A loop tyrosine of the Tol-pal system-associated acyl-CoA thioesterase, from a Gammaproteobacteria bacterium, lies against the first helix of a 68-residue minibinder. Nearby, the binder's first strand pairs backbone to backbone with a target strand. All structures here are computer models, and all effects on binding are predicted from them rather than measured.

Target sequence: MHKLPLRIYYEDTDAQGIVYHSKYLNFFERARAECLREIGYRQEELLKEDIAFVVKKQEIEYFSPAKLDDEIEIKTILSSSKNVSFTFTQSANLKNDEKQVLCKGQVYCGCISLKRNAPAKIPEELRVKMKSLVQNND

Starting binder: ESLREEVRHMARLVARVGALLKARIVQPGGYTVLVEIERFGNEYVLVRIFLGKREIARARLSVRDLLQ

Predicted complex (target, then binder):
């Protein structure tokens, strides 16, 4: 499980200091990028091979808000990995209260050829590492 | 702040990144609003808003206008 600590700044919030729902999608995106970097995901190397990882679908449920100056933690689990697709399970919690879930979601990703605009296999070396990271949340 | 403002922010993200977004937002009073946003090519995103199973609103937003 990958953990990314964040602090909430003015740019993340509305006029009342409440974090915009959409900002969690950005926080989740950052956390996924960091999670994949730890196993060697390098965008420039994959681009040389005409490969990109893309988000196909996100399902997210928002339970309670965070506010200005809150410290939060983004938790990321790679919950499945296949030849051309993979899924993350992600949540945001107050850093000092794991039981207070701000939001949680499933992020369905694919591997594509940019030139063909079509599915492509995840490179074998990376796929093996991704498969070793797969965690079930059941 | 307002649901309309939040939805426009989400739509901008979907326009930039693509993908289908299904967001469930728990409201004061305990009920849940479902917002679905899907990008169709490079032309538009379709926003649909549900209360329970009932669709209560929809809109098409131009990808070009959102990314402006």
């Amino acid at each position: 499980m990958h953990k990314l600590p964040l602090r909430i700044y003015y740019e993340d919030t509305d006029a009342q200091g409440i974090v915009y729902h959409s900002k969690y999608l950005n926080f989740f995106e950052r956390a996924r990028a960091e999670c994949l970097r730890e196993i060697g995901y390098r965008q420039e190397e994959l681009l040389k091979e005409d490969i990109a990882f893309v988000v196909k679908k996100q399902e997210i449920e928002y339970f309670s808000p965070a506010k200005l100056d809150d410290e939060i933690e983004i938790k990321t689990i790679l919950s499945s990995s296949k030849n051309v697709s993979f899924t993350f399970t992600q949540s945001a919690n107050l850093k000092n209260d794991e039981k207070q879930v701000l939001c949680k979601g499933q992020v369905y990703c694919g591997c594509i050829s940019l030139k063909r605009n079509a599915p492509a296999k995840i490179p074998e070396e990376l796929r093996v590492k991704m498969k070793s990271l797969v965690q079930n949340n059941d | 702040e307002s649901l309309r403002e939040e939805v426009r922010h989400m739509a901008r993200l979907v326009a930039r990144v693509g993908a289908l977004l299904k967001a469930r937002i728990v409201q004061p009073g305990g009920y849940t609003v479902l917002v679905e946003i899907e990008r169709f090519g490079n032309e538009y995103v379709l926003v649909r808003i549900f209360l329970g199973k009932r669709e209560i609103a929809r809109a098409r937003l131009s990808v070009r206008d959102l990314l402006q």

## Mutant 1

R16Q, A19D and L20W replace a helix arginine paired with target E29, a loop alanine against target V55 and K56, and a strand leucine against target K57. In their presence, predicted binding is diminished. Q16 loses the salt bridge, a plausible cost, although D19 gains a backbone hydrogen bond and W20 keeps leucine's contacts.

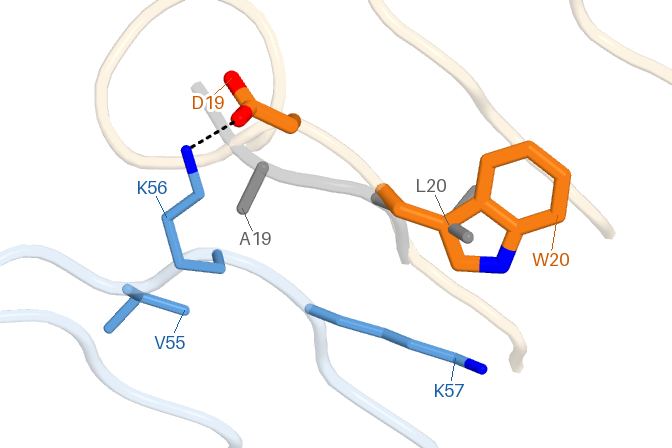
L20W and A19D (old side chains gray, new orange) beside target V55, K56 and K57 (blue). In every panel, a dashed line is a polar contact in that particular model; the text counts only contacts that most of the models share.

## Mutant 2

E5F and R24L replace a helix glutamate hydrogen-bonded to target Y20 and a strand arginine salt-bridged to target E61. The variant shows far poorer predicted binding. No reliable complex emerges, so lost polar contacts are only a possible cause.

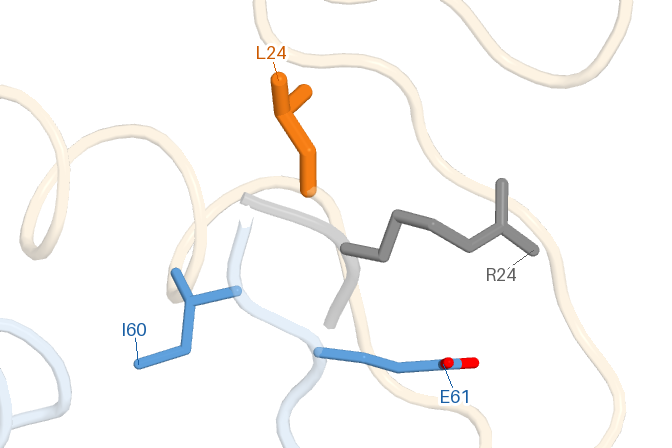
R24L laid onto the earlier pose, near target I60 and E61.

## Mutant 3

E6Q neutralizes a helix glutamate that touches target Y20 and hydrogen-bonds to the backbone and side chain of target H21. Predicted affinity is about level, and the start remains the running best. Q6 keeps the packing and the bond to the backbone, suggesting that the charge is dispensable.

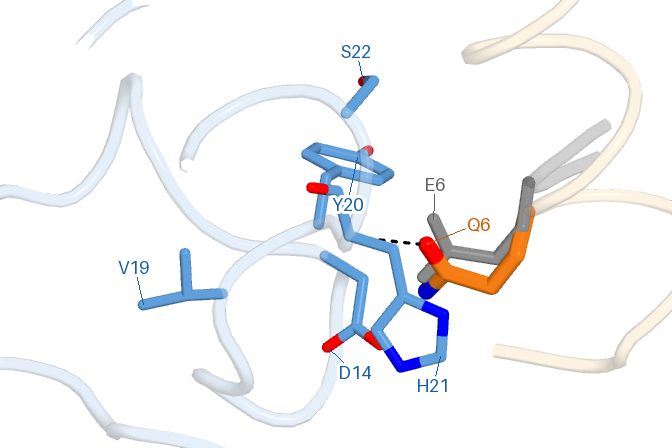
E6Q beside target Y20 and H21.

## Mutant 4

L20N puts a small amide where the strand leucine rests on target K57. In its presence, modelled binding is enhanced, making this the running best. N20 keeps the backbone bonds to target K56 and Q58. Binder K22 no longer sits near target K57, which may ease repulsion between the lysines.

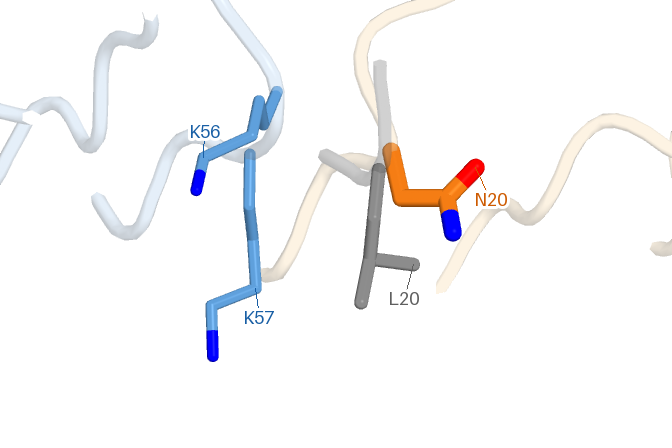
L20N beside target K56 and K57.

## Mutant 5

L21S and I25N make two strand residues polar: the leucine against target L25 and Q58, and the isoleucine against target H21 and Y62. The variant shows much poorer computed binding. It cannot be placed reliably, probably because one or both hydrophobic side chains anchor the strand.

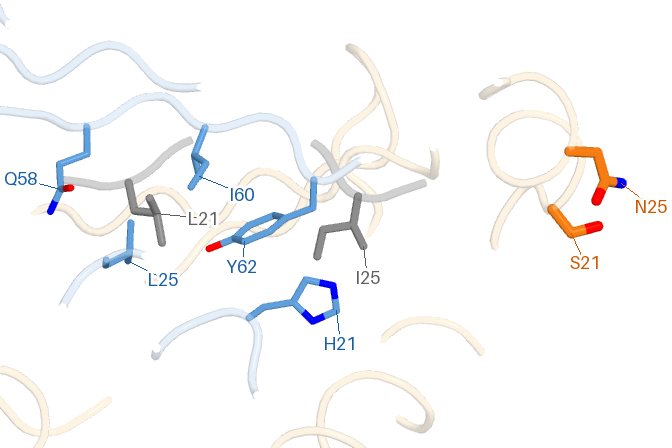
L21S and I25N laid onto the earlier pose, near target H21, L25, Q58 and Y62.

## Mutant 6

E1S and L13Y replace the terminal glutamate beside target D14 and Y20 and a helix leucine against target L25. Predicted affinity rises, and both changes join the running best. S1 keeps a backbone hydrogen bond to target D14 without the like charge, while Y13 touches target L25 and N26 and hydrogen-bonds to target E29 and Q58. Either change could be responsible.

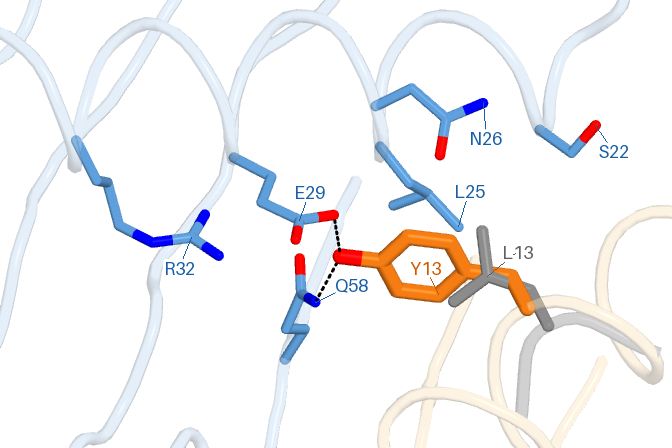
L13Y among target L25, N26, E29 and Q58.

## Mutant 7

E6M replaces the glutamate hydrogen-bonded to target H21. With this change, predicted binding is diminished. M6 still touches that histidine but loses the hydrogen bonds and the contact with target Y20. Since glutamine is tolerated, polarity seems to matter more than charge.

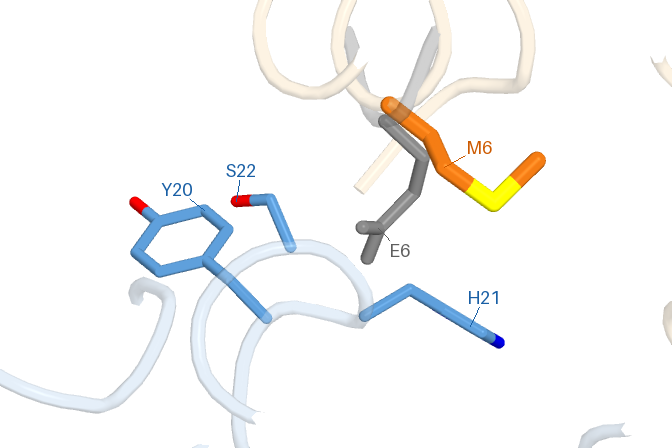
E6M beside target Y20, H21 and S22.

## Mutant 8

G18I adds a branched side chain to the loop between helix and strand, where glycine makes no consistent target contact. The variant shows far poorer predicted binding. No dependable complex forms, and lost contacts cannot explain why; the turn may need glycine's backbone freedom.

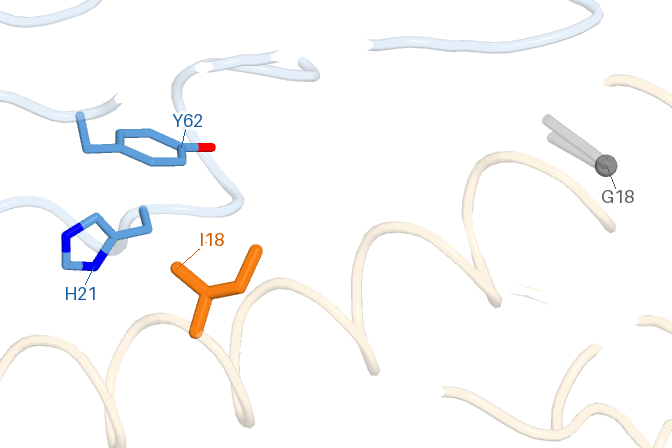
G18I laid onto the earlier pose, with target H21 and Y62.

## Mutant 9

A19V enlarges the loop alanine resting on target V55. Predicted affinity is roughly equal, so alanine stays. V19 also reaches target K57, but binder Y13 loses its bond to target Q58, perhaps offsetting the added packing.

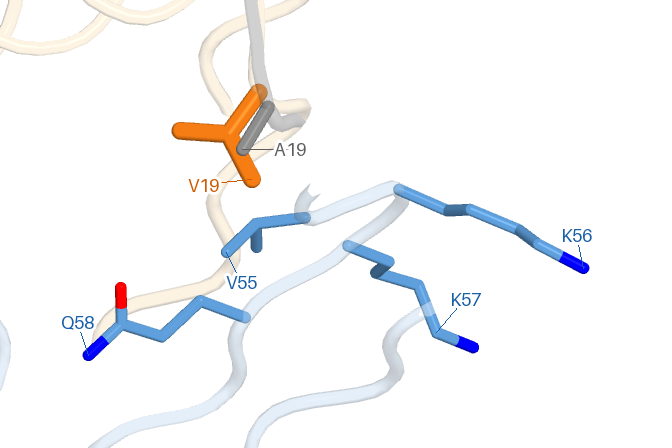
A19V beside target V55, K57 and Q58.

## Mutant 10

M10L replaces a helix methionine lying against target S22. In its presence, modelled binding appears unaffected, and methionine stays. L10 touches target H21 and S22, suggesting that either hydrophobic side chain fits.

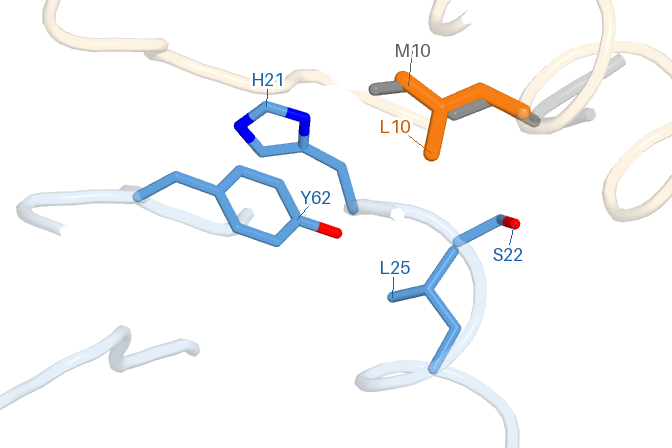
M10L beside target H21 and S22.

## Mutant 11

A23L and R24Y alter a strand alanine that grazes target I60 and Y62 and the arginine against target E61. The variant shows poorer predicted binding. L23 packs more fully and Y24 keeps the backbone pairing, but binder Y13 loses contact with target N26 and E29. That shift, or removing a positive charge near target E61, may be the cost.

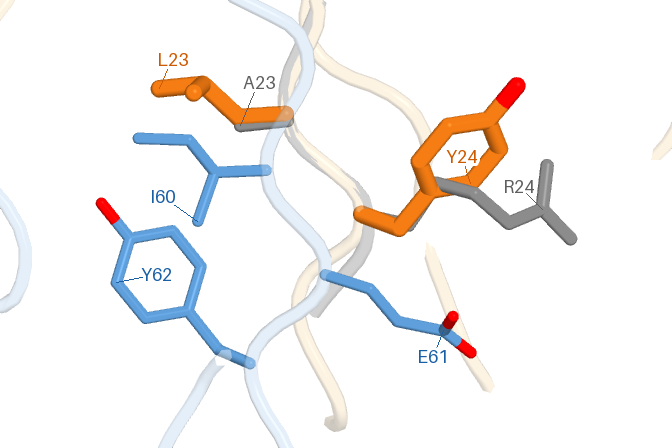
A23L and R24Y beside target I60, E61 and Y62.

## Mutant 12

A19G, N20L and V26P change the alanine on target V55, the asparagine paired with target K56 and Q58, and a strand valine touching target Y62 and F63. Predicted affinity rises, and all three enter the running best.

L20 regains target K57, and P26 rests on target Y62 without valine's backbone bond. Binder M10 and I25 now also meet that tyrosine, and binder V17 reaches target V55. A flexible glycine and a rigid proline may help this packing settle, but no single change can be credited.

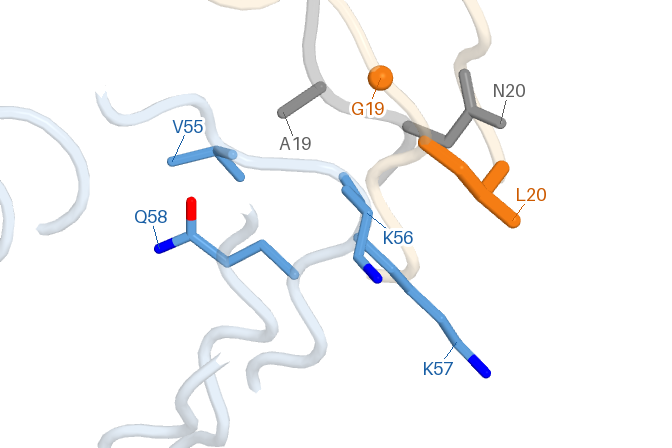
N20L and A19G along target V55, K56, K57 and Q58.

## Mutant 13

E5D, R16E and L21F alter the glutamate bonded to target Y20, the arginine engaging target N26 and E29, and the leucine on target L25 and Q58. In their presence, computed binding is diminished. F21 additionally reaches target I60, while D5 and E16 disengage. Reversing the charge opposite target E29 is a likely contributor.

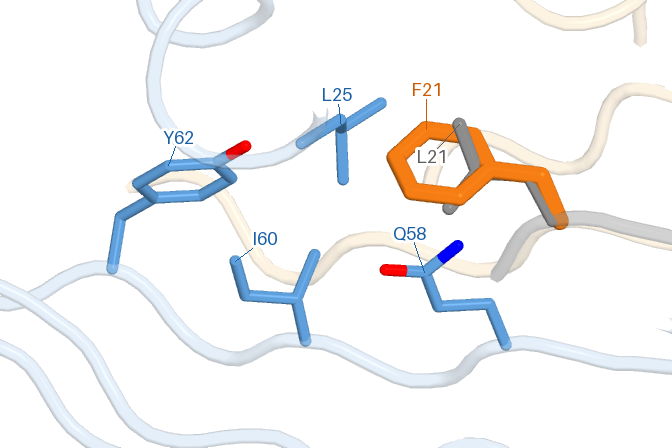
L21F among target L25, Q58, I60 and Y62.

## Mutant 14

E5D and K22R shorten the glutamate on target Y20 and replace a strand lysine whose backbone pairs with target Q58 and I60. The variant shows essentially unchanged predicted binding and is not kept. D5 loses its contacts, while R22 forms a salt bridge with target E59 but approaches positive target K57. These effects may cancel, or each may be small.

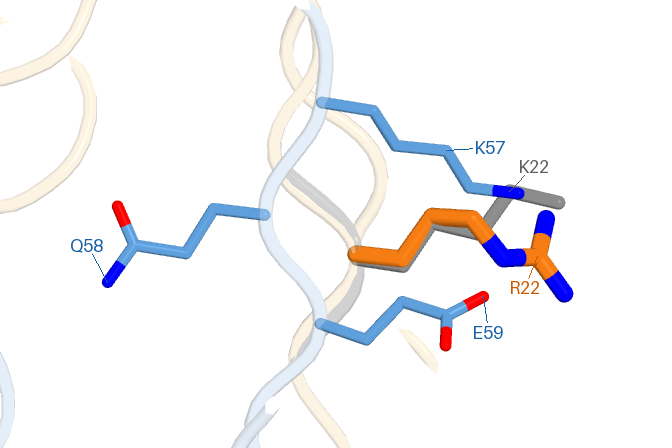
K22R beside target K57, Q58 and E59.

## Mutant 15

Y13F removes the hydroxyl from the tyrosine that touches target L25 and bonds to target Q58. Predicted affinity holds about level, and tyrosine stays. F13 lies against target L25 and N26, implying that ring packing suffices without the hydrogen bond.

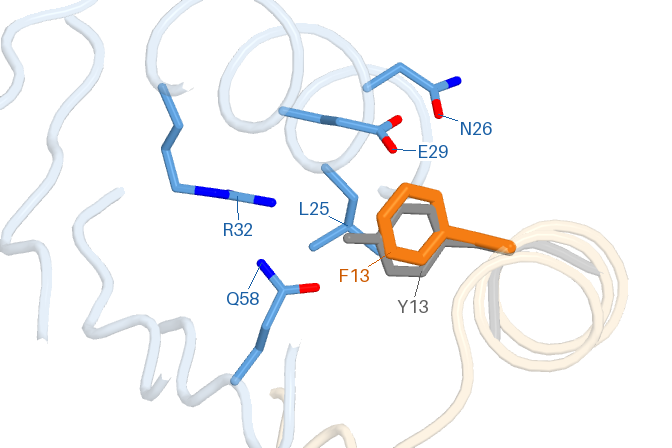
Y13F among target L25, N26 and Q58.

## Mutant 16

G18M replaces the loop glycine, which now brushes target V55. In its presence, predicted binding is greatly diminished. The binder docks differently, with M18 against target H21 and S22. As with isoleucine, a bulky side chain may disrupt the turn.

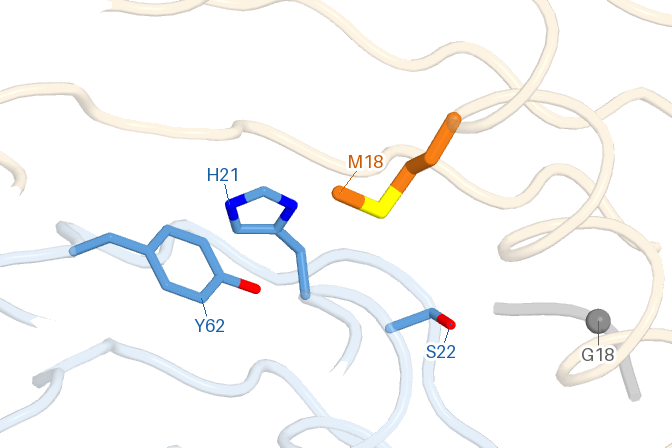
G18M near target H21, S22 and Y62, with the old binder laid onto the new pose.

## Mutant 17

K22F and P26M replace the lysine paired with target Q58 and I60 and the proline on target Y62. The variant shows poorer modelled binding. F22 keeps the pairing and meets target K57 and E59, while M26 only skims target Y62 and F63. Looser packing there, or a nonpolar ring between charged residues, could be responsible.

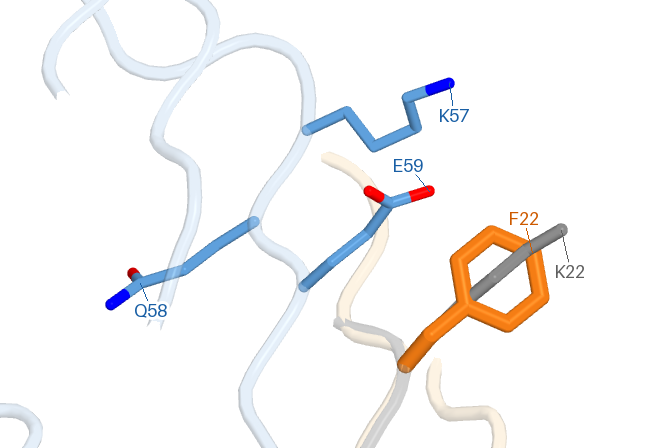
K22F beside target K57, Q58 and E59.

## Mutant 18

R16N, L20H and R24E replace the arginine engaging target N26 and E29, the leucine on target K57 and the arginine on target E61. Predicted affinity falls. Backbone pairing survives, but N16 disengages, H20 leaves target K57, and E24 faces the like charge of target E61. A poorer electrostatic match is a plausible cause.

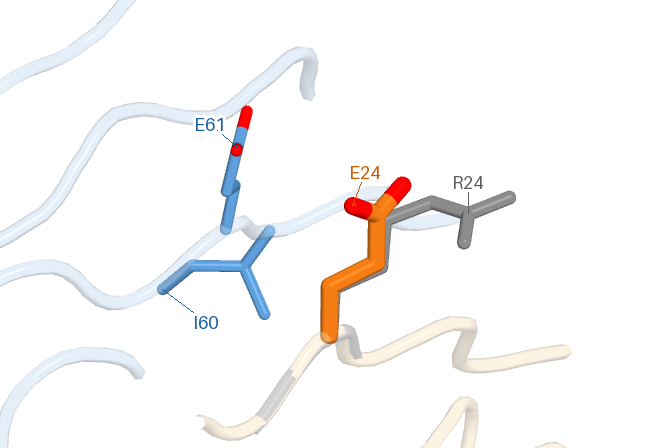
R24E beside target I60 and E61.

## Mutant 19

E6L, V17I and L20T alter the glutamate bonded to target H21, the helix valine on target V55 and the leucine on target K57. In their presence, predicted binding is diminished. I17 keeps its contact, T20 retains only backbone pairing, and binder E5 leaves target Y20. L6 loses the hydrogen bonds, a likely penalty given E6M.

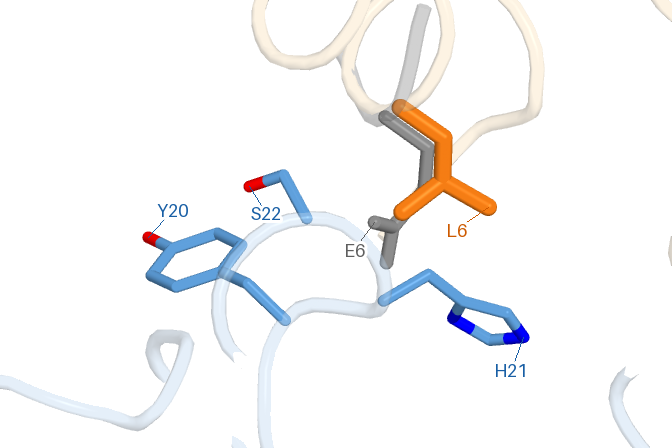
E6L beside target Y20, H21 and S22.

## What the predictions favor

Mutant 12 is the best design overall, with far better predicted binding than the start and a confidently modelled interface. It carries E1S, L13Y, A19G and V26P, with position 20 back at leucine.

Final binder: SSLREEVRHMARYVARVGGLLKARIPQPGGYTVLVEIERFGNEYVLVRIFLGKREIARARLSVRDLLQ

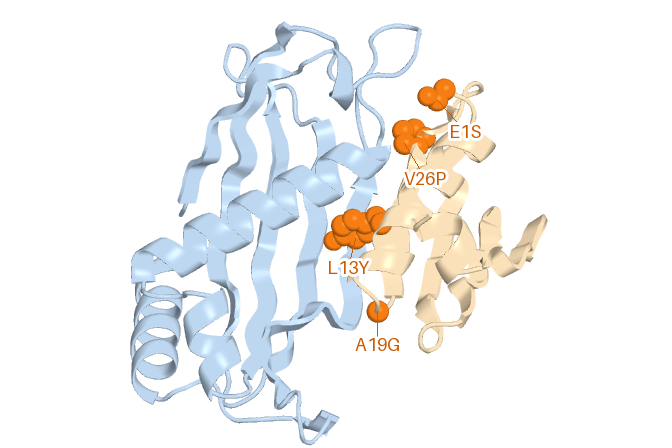
The final complex, with the target pale blue, the binder pale orange and side chains that differ from the start as orange spheres.

The predictions favor a binder strand whose positions 20, 22 and 24 pair with the target backbone from K56 to Y62. Hydrophobic side chains at binder 21 and 25 cover target L25, H21 and Y62. On the binder helix, they favor a hydrogen-bonding side chain at 6 for target H21 and accept methionine or leucine at 10. Combined changes, with less certain attribution, support serine at 1, an aromatic ring at 13, glycine at 19, proline at 26, and arginines at 16 and 24 opposite target E29 and E61.

The models disfavor a nonpolar residue at binder 6 and variants that give up either arginine. Above all, they argue against putting a bulky residue in place of binder G18 or making both 21 and 25 polar.